# Nanobody design against an Amycolatopsis anti-sigma factor antagonist

The target was an anti-sigma factor antagonist from Amycolatopsis.

Target sequence: MLERRGESGPRLRVRTGRPVPAVVVVHVDGEIDAMTSPELEAVVREAAAALPEVLVLDVHDVRFCGASGVGVLLRARDLVAAAGGTLRLAGAPAAVRRPLEVLGLAGEFETCTRAVVTLPAPRRPVEYDVWDAGFR

Starting nanobody, numbered sequentially along the chain: QVQLVETGGGLVQAGGSLRLSCAASGNDYTFLIMGWFRQAPGKQRELVAAIFGNGDTYYADSVKGRFTISRDNTKGSVYLQMNSLKPEDTAVYYCAARFRFSDGSVRAYWGRGTQVTVSS

Structure prediction before any mutation:
């Protein structure tokens, strides 16, 4: 639907990587609003279906996250959890943190550093470099 | 403890149909998600379709409109109906699933795979 914008670049760009079998990283660049949220949600559904133990939403390049974007983040967390994995936010800027804080949701997401994710028990914690510089 | 068994593979002419089944042994777990993956010679294994425990589905773009994933709630089996098959659908198809067990653990299982060959 929104693949063609007809102007200087898309308002949202989403890219997926799998640095190790247990981890899928979804890089989000731009604005998450009512018009772009369906695209993000579709990509997250694909990522969750690939059976990762951890799905990282790397949001450090998000410049805006409206109410619909918060909704997508919550549904993404719930979908990944329903599939037996864990969703983590990486690099959340003020554009993401402030809407979450205003809605009382600041503690509702697990986080990780942009460059590193730790796999959950029962394995010993292992750190992975999950950031993909090529998709910025 | 759990075994996934795929059935329904075989040889079919282009334009034909096949139905794959994935059955899981046992009944002391909660179904979380099942996916069908395929691997053609010389290619990486790819996700084809998945069904989540809440009934949500996913399809790869290459199979949308031709393949349908479904679950038999009575038997707990998961199916992949593959219509309008093309030679490029030729691959070994694997089912994979994740379950939650009564002790709270979550475990993933893979089937051994079933060959699908689509001849022109």
């Amino acid at each position: 639907m929104l693949e063609r914008r007809g102007e200087s670049g898309p308002r949202l760009r989403v890219r997926t990587g799998r640095p190790v079998p247990a981890v899928v990283v979804v890089h989000v660049d731009g604005e998450i609003d009512a018009m772009t949220s369906p695209e993000l949600e579709a990509v997250v559904r694909e990522a969750a279906a690939a059976l990762p133990e951890v799905l990282v939403l790397d949001v450090h390049d998000v410049r805006f996250c409206g109410a619909s974007g918060v909704g997508v983040l919550l549904r993404a967390r719930d979908l990944v959890a329903a599939a037996g994995g864990t969703l983590r936010l990486a690099g959340a800027p003020a554009a993401v943190r402030r809407p979450l804080e205003v809605l009382g949701l600041a503690g509702e997401f697990e986080t990780c550093t942009r460059a590193v994710v730790t796999l959950p028990a029962p394995r010993r914690p292992v750190e992975y470099d999950v950031w993909d510089a090529g998709f910025r | 403890q759990v075994q996934l068994v795929e059935t329904g593979g075989g040889l079919v002419q282009a334009g034909g149909s096949l139905r794959l089944s994935c059955a899981a042994s046992g009944n002391d777990y909660t179904f979380l998600i099942m996916g069908w993956f395929r691997q053609a010679p010389g290619k990486q294994r790819e996700l084809v379709a998945a069904i989540f425990g809440n009934g949500d589905t996913y399809y790869a773009d290459s199979v949308k409109g031709r393949f349908t994933i479904s679950r038999d709630n009575t038997k707990g089996s998961v199916y992949l109906q593959m219509n309008s098959l093309k030679p490029e659908d030729t691959a070994v198809y694997y089912c994979a699933a994740r379950f939650r067990f009564s002790d709270g653990s979550v475990r993933a299982y893979w089937g051994r795979g079933t060959q699908v060959t689509v001849s022109s």

All structures and effects on binding described here came from computation, and none was measured.

## The CDR2 and CDR3 loops

The first candidate combined p.Phe52Val and p.Tyr58Arg in the binder's CDR2. Phe52 lay against the target's helical residues Ala48, Ala49, Leu79 and Ala83, while Tyr58 touched target Arg45, Glu46 and Ala49 and hydrogen-bonded to Glu46. The pair was predicted to weaken binding greatly, and the starting design remained the parent sequence. The candidate could not be placed reliably on the target. Removing two aromatic rings probably uncovered a largely nonpolar surface, though neither mutation could be blamed individually.

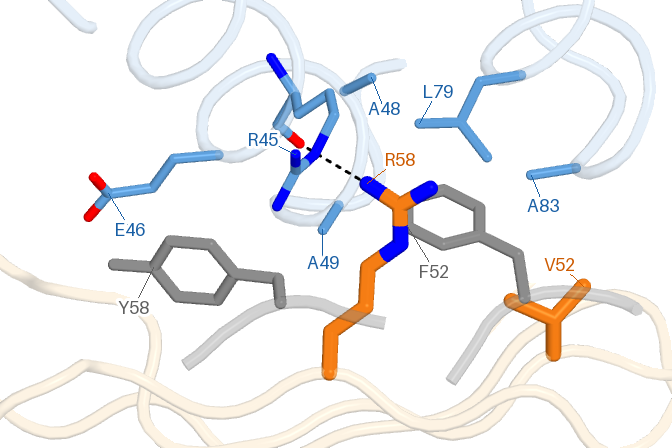
Binder p.Phe52Val and p.Tyr58Arg, with old side chains in gray, new ones in orange, and target Arg45, Glu46, Ala48, Ala49, Leu79 and Ala83 in blue. Dashes in these pictures mark polar contacts in a single prediction; the text goes by what most predictions agree on, which may be fewer bonds.

In CDR3, p.Arg107Ser replaced a binder arginine that had no lasting contact with the target. The mutation was predicted to be tolerated, with no clear gain, and was not kept. Serine also stayed out of the interface, which likely explained why losing length and positive charge mattered so little.

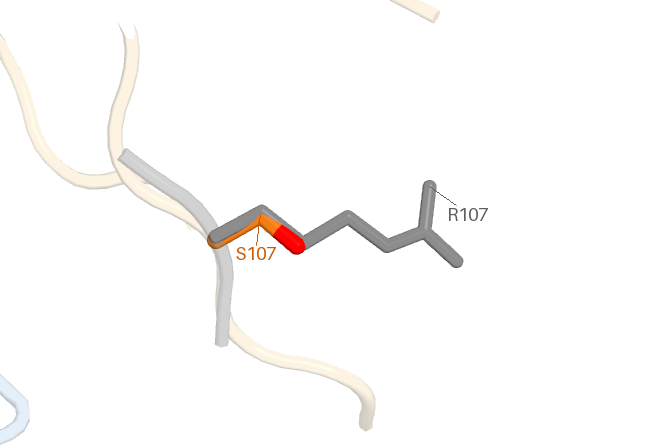
Binder p.Arg107Ser, with no target residue near enough to be drawn.

The mutation p.Phe52Leu changed only the CDR2 ring that covered target Ala48, Ala49, Leu79 and Ala83. It came out far behind the parent sequence in the prediction and was dropped. No dependable binding arrangement emerged. Since leucine is also hydrophobic, nonpolar character alone seemed insufficient: a surface rich in short alanine side chains may need the reach and broad face of a ring.

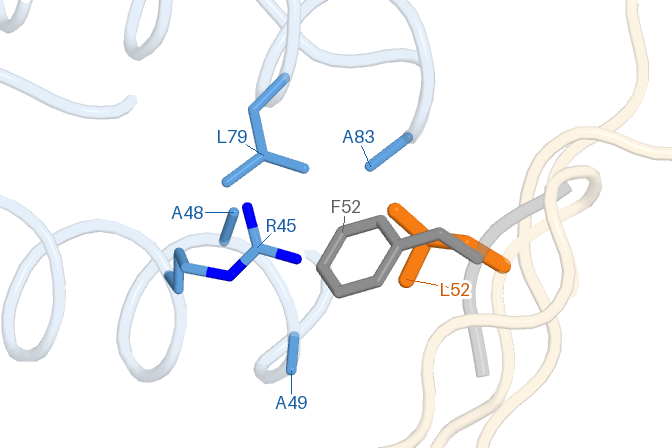
Binder p.Phe52Leu beside target Arg45, Ala48, Ala49, Leu79 and Ala83.

## CDR1 and the surrounding nonpolar contacts

One candidate paired p.Ile33Val in CDR1 with p.Ala96Val in CDR3. Binder Ile33 rested against target Ala49, Leu51 and Ala83, whereas Ala96 only grazed Leu51. Together the mutations were predicted to be very damaging, and the parent sequence stood. The modelled complex was too uncertain to assign new contacts. Shortening residue 33 may have opened a gap, or enlarging residue 96 may have crowded its surroundings, but the two effects could not be separated.

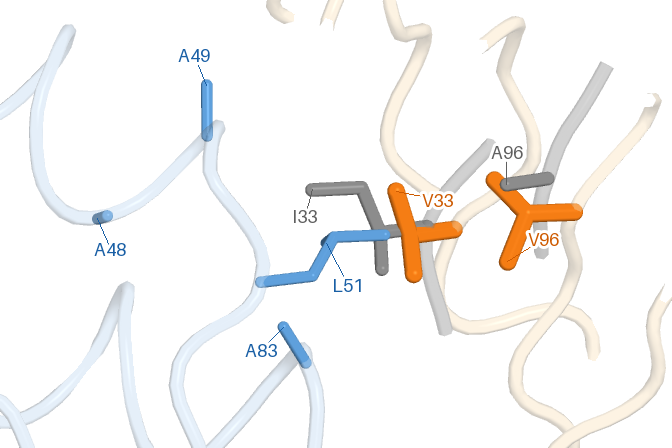
Binder p.Ile33Val and p.Ala96Val with target Ala48, Ala49, Leu51 and Ala83.

Also in CDR1, p.Met34Ala shortened a binder residue that made no persistent contact with the target. It was predicted to strengthen binding and became part of the parent sequence. Ala34 did not engage the target either, but elsewhere binder Phe37 gained a contact with target Ala50, and binder Val106 with target Gly84. This position usually points into a nanobody's core, so the smaller side chain may have let the binding face settle differently.

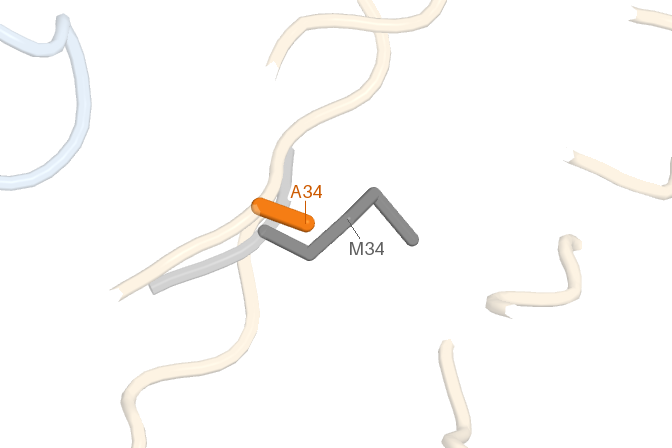
Binder p.Met34Ala, with no target residue within drawing distance.

With p.Phe52Ser, a small polar residue replaced the binder ring lying on target Ala48, Ala49, Leu79 and Ala83. Binding was predicted to weaken sharply, so Phe52 stayed. The candidate had no well-defined position on the target. As with leucine, the likely cause was lost coverage of the nonpolar patch, very little of which serine could reach.

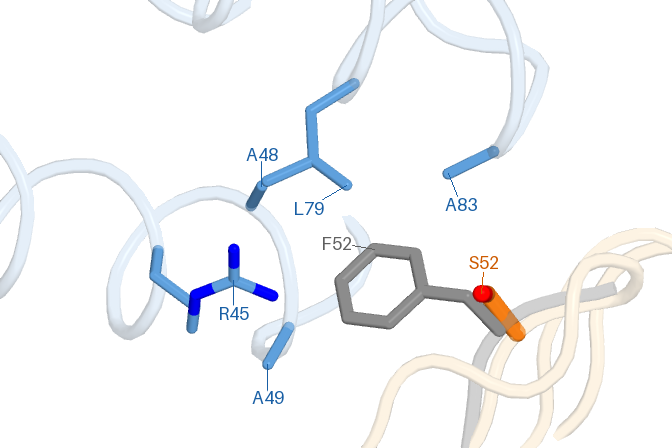
Binder p.Phe52Ser, laid onto the earlier design's pose, with target Arg45, Ala48, Ala49, Leu79 and Ala83.

The CDR3 mutation p.Val106Ile added one carbon to a side chain that touched Gly84 in a target loop. It came out about level with the parent sequence in the prediction and was not adopted. Ile106 still met Gly84, while binder Ile33 lost its contact with target Ala49. The extra carbon reached no new target residue, which may be why it brought no net benefit.

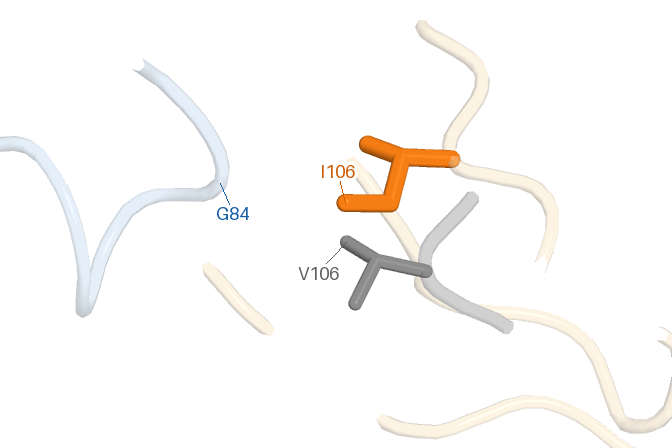
Binder p.Val106Ile next to target Gly84.

Another candidate introduced two asparagines, p.Ile33Asn and p.Tyr58Asn. In the parent sequence, Ile33 contacted target Ala49, Leu51 and Ala83, and Tyr58 lay against target Glu46 and Ala49, with a hydrogen bond to the glutamate. The combination was predicted to be highly damaging and was discarded. It gave no trustworthy model of the complex. Short polar amides were probably poor substitutes against nonpolar target side chains, although each mutation's share was unknown.

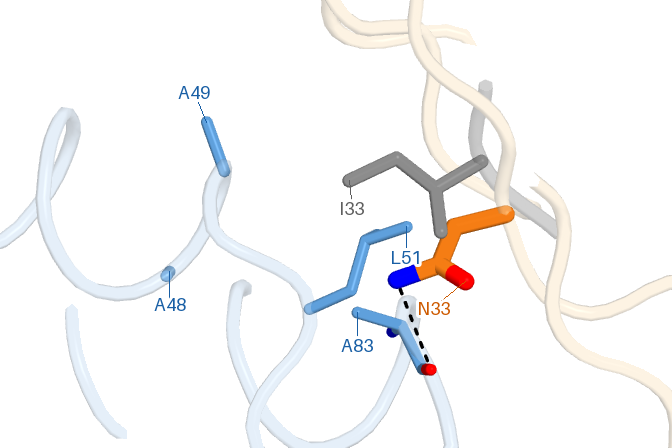
Binder p.Ile33Asn with target Ala48, Ala49, Leu51 and Ala83.

## CDR2 beside target Arg45 and Leu79

The mutation p.Asp56Leu replaced a CDR2 aspartate that formed a salt bridge with target Arg45. It was predicted to be advantageous and joined Ala34 in the parent sequence. Leu56 could not form the salt bridge, but it leaned against Arg45 and also reached target Leu79. Exposed salt bridges often contribute little because water competes for both charges, and arginine has a nonpolar stem that leucine can cover. The gain plausibly came from extending the hydrophobic contact that binder Phe52 already made with Leu79.

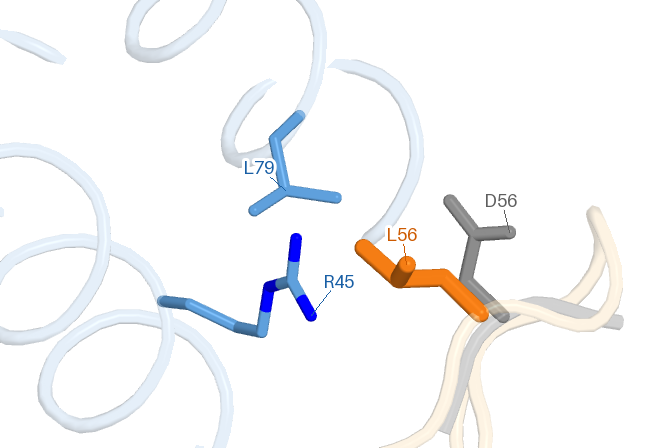
Binder p.Asp56Leu with target Arg45 and Leu79.

## The face over target Leu51, Ala83 and Gly84

In CDR1, p.Ile33Trp enlarged a residue that by then touched target Leu51 and Ala83. The candidate came out far behind in the prediction, and isoleucine was retained. No convincing interface was found for it. Tryptophan offers ample nonpolar surface, but its rigid double ring was probably too bulky for the space and may have held neighbouring contacts apart.

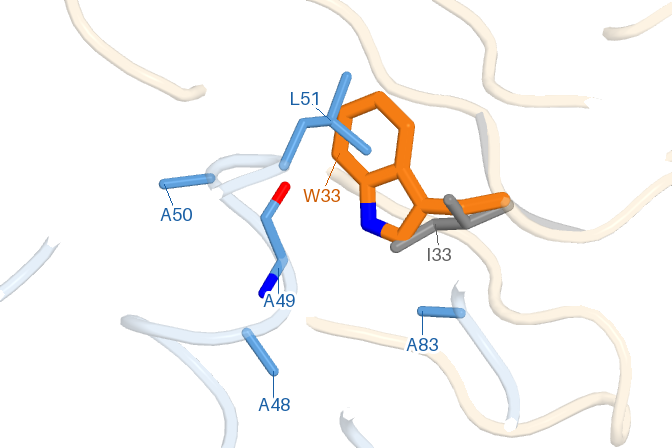
Binder p.Ile33Trp, superimposed on the earlier design's pose, with target Ala48, Ala49, Ala50, Leu51 and Ala83.

The mutations p.Leu32Ser in CDR1 and p.Ala50Gly in CDR2 came together. Binder Leu32 sat against target Ala83, and binder Ala50 against target Ala49. The pair was predicted to weaken binding severely and was not carried forward. Where this candidate would sit remained unresolved. Both mutations removed nonpolar atoms facing a target alanine, and glycine could also have loosened the backbone, so either or both might have been responsible.

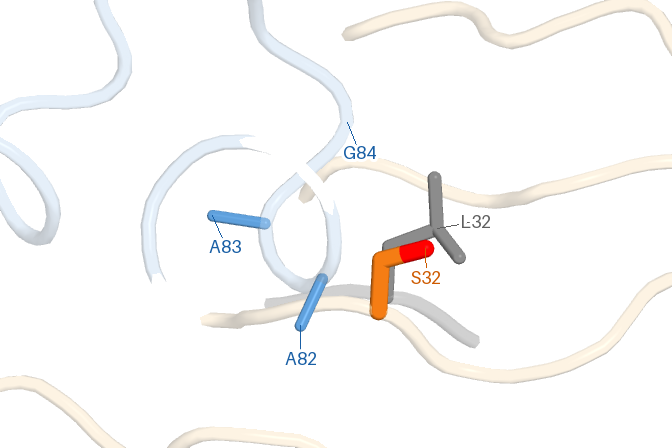
Binder p.Leu32Ser near target Ala82, Ala83 and Gly84.

The single mutation p.Ile33Ser put a small hydroxyl-bearing side chain where the binder's isoleucine met target Leu51 and Ala83. It was predicted to be very damaging, leaving the parent sequence unchanged. New contacts could not be identified with confidence. Taken with the tryptophan result, this suggested that position 33 needed a closely fitting hydrophobic side chain. The paired candidates containing valine or asparagine there were consistent with that reading.

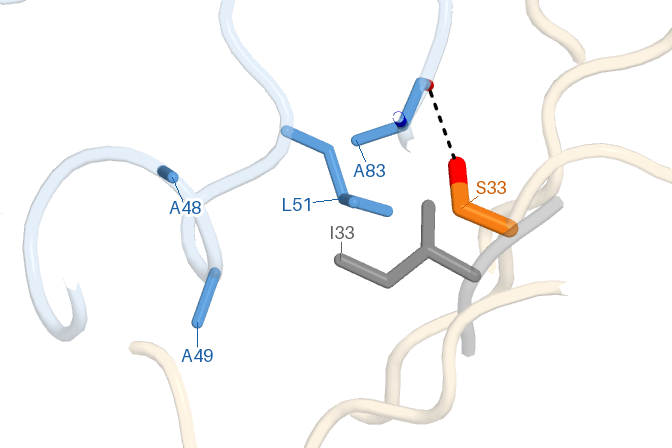
Binder p.Ile33Ser facing target Ala48, Ala49, Leu51 and Ala83.

A CDR3 candidate carried p.Ala97Ile and p.Arg98Glu. Binder Ala97 had only marginal contact with target Leu51. Binder Arg98 hydrogen-bonded to the backbone of target Leu51, Pro52 and Ala83, and lay alongside Leu51 and Gly84. In the prediction this candidate came out far behind, and it was set aside. Its placement on the target was unreliable. Arginine can donate hydrogen bonds to backbone carbonyls, whereas a charged glutamate cannot and would tend to repel them. That was a plausible cause, but added bulk at position 97 could also have contributed.

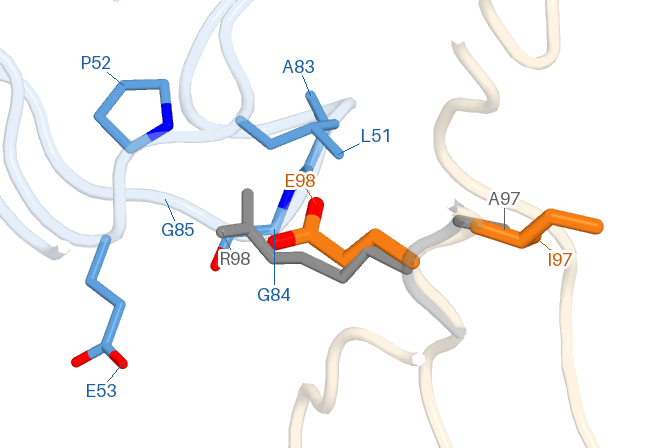
Binder p.Ala97Ile and p.Arg98Glu, laid onto the earlier design's pose, with target Leu51, Pro52, Glu53, Ala83, Gly84 and Gly85.

Further along CDR3, p.Val106Ile was combined with p.Ala108Leu. Binder Val106 touched target Gly84, while Ala108 had no consistent partner on the target. The pair was predicted to strengthen binding, and both mutations entered the parent sequence. Ile106 kept the Gly84 contact, and Leu108 just brushed target Leu51. Because p.Val106Ile alone had changed little in an earlier parent sequence, Leu108 or the combination seemed the likelier source of the gain. So light a new contact did not fully explain it.

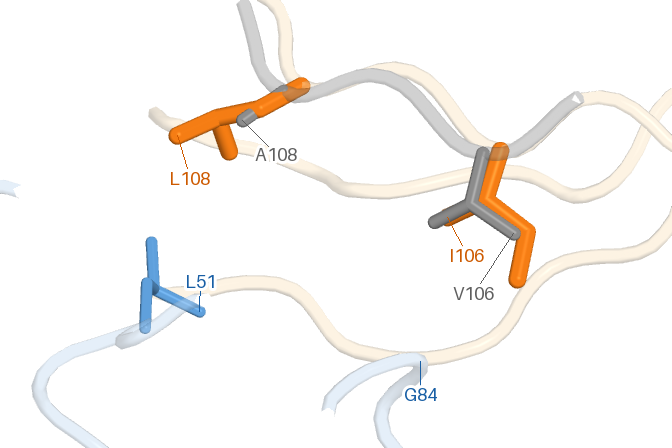
Binder p.Val106Ile and p.Ala108Leu with target Leu51 and Gly84.

## Around target Glu46 and Ala49

The CDR2 mutation p.Tyr58Phe removed the hydroxyl from a residue that hydrogen-bonded to target Glu46 and rested on Glu46 and Ala49. It was predicted to be tolerated, leaving binding about the same, and the parent sequence kept tyrosine. Phe58 lost the hydrogen bond but touched target Arg45, Glu46 and Ala49. The ring therefore seemed to matter more than the hydroxyl, although the Arg45 contact may have offset a small loss.

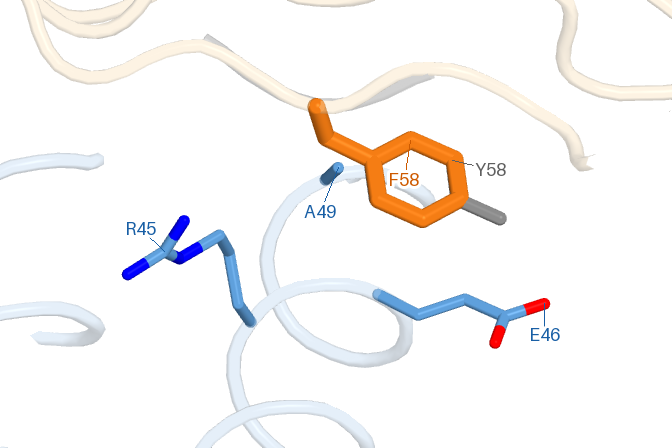
Binder p.Tyr58Phe beside target Arg45, Glu46 and Ala49.

Another candidate joined p.Ile33Phe with p.Tyr58Arg. Binder Ile33 contacted target Leu51 and Ala83, and binder Tyr58 touched target Ala49 and Glu46, hydrogen-bonding to the latter. Binding was predicted to weaken greatly, and neither mutation was kept. No credible bound arrangement was obtained. Phenylalanine may have crowded position 33, and arginine may have lost the ring contacts at position 58 despite its potential to pair with Glu46. Neither mutation was tested alone.

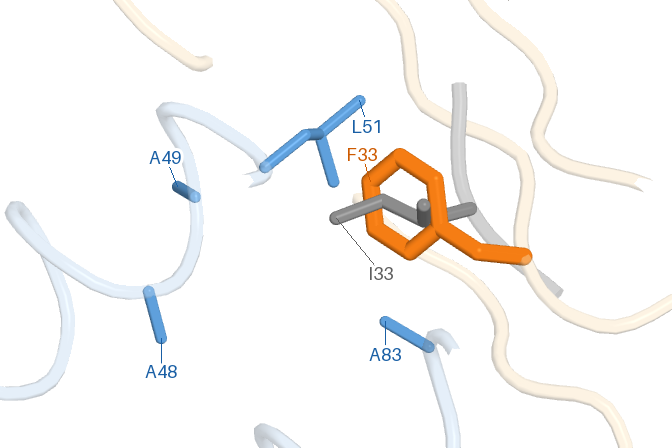
Binder p.Ile33Phe with target Ala48, Ala49, Leu51 and Ala83.

## The whole interface

The best design carried p.Met34Ala, p.Asp56Leu, p.Val106Ile and p.Ala108Leu. It came out far ahead of the starting nanobody in the prediction, and its interface was modelled with confidence.

Final sequence: QVQLVETGGGLVQAGGSLRLSCAASGNDYTFLIAGWFRQAPGKQRELVAAIFGNGLTYYADSVKGRFTISRDNTKGSVYLQMNSLKPEDTAVYYCAARFRFSDGSIRLYWGRGTQVTVSS

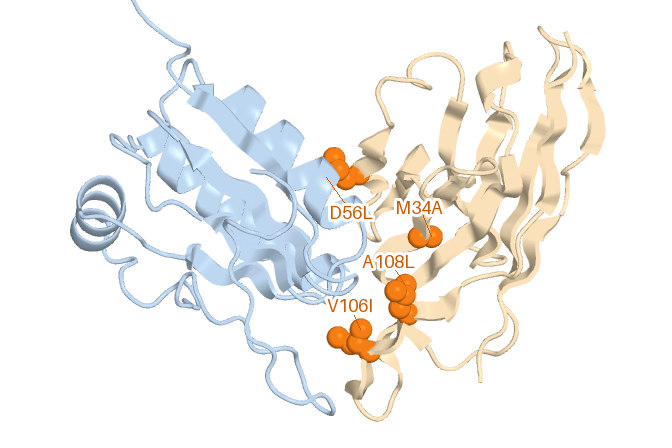
The whole final complex, with the target in pale blue, the binder in pale orange, and side chains that differ from the start as orange spheres.

The predictions favored close hydrophobic coverage of target Ala48 to Leu51, Leu79 and Ala83. On the binder, the clearest preferences were phenylalanine at 52, isoleucine at 33, and leucine over aspartate at 56. Either tyrosine or phenylalanine served at 58. Binder Leu32 and Ala50, with framework Phe37 and Leu47, completed the nonpolar face, and Arg98 supplied hydrogen bonds to the target backbone, though none of these was varied alone. The predictions also favored alanine over methionine at 34, outside the contact surface, and the pairing of Ile106 with Leu108.

The binder changes that the predictions argued against were a smaller, non-aromatic residue at 52 and a much bulkier or small polar residue at 33. With less certainty, because the evidence came from paired mutations, they also disfavored losing the ring at 58, trimming positions 32 and 50, enlarging 96 or 97, and reversing the charge at 98.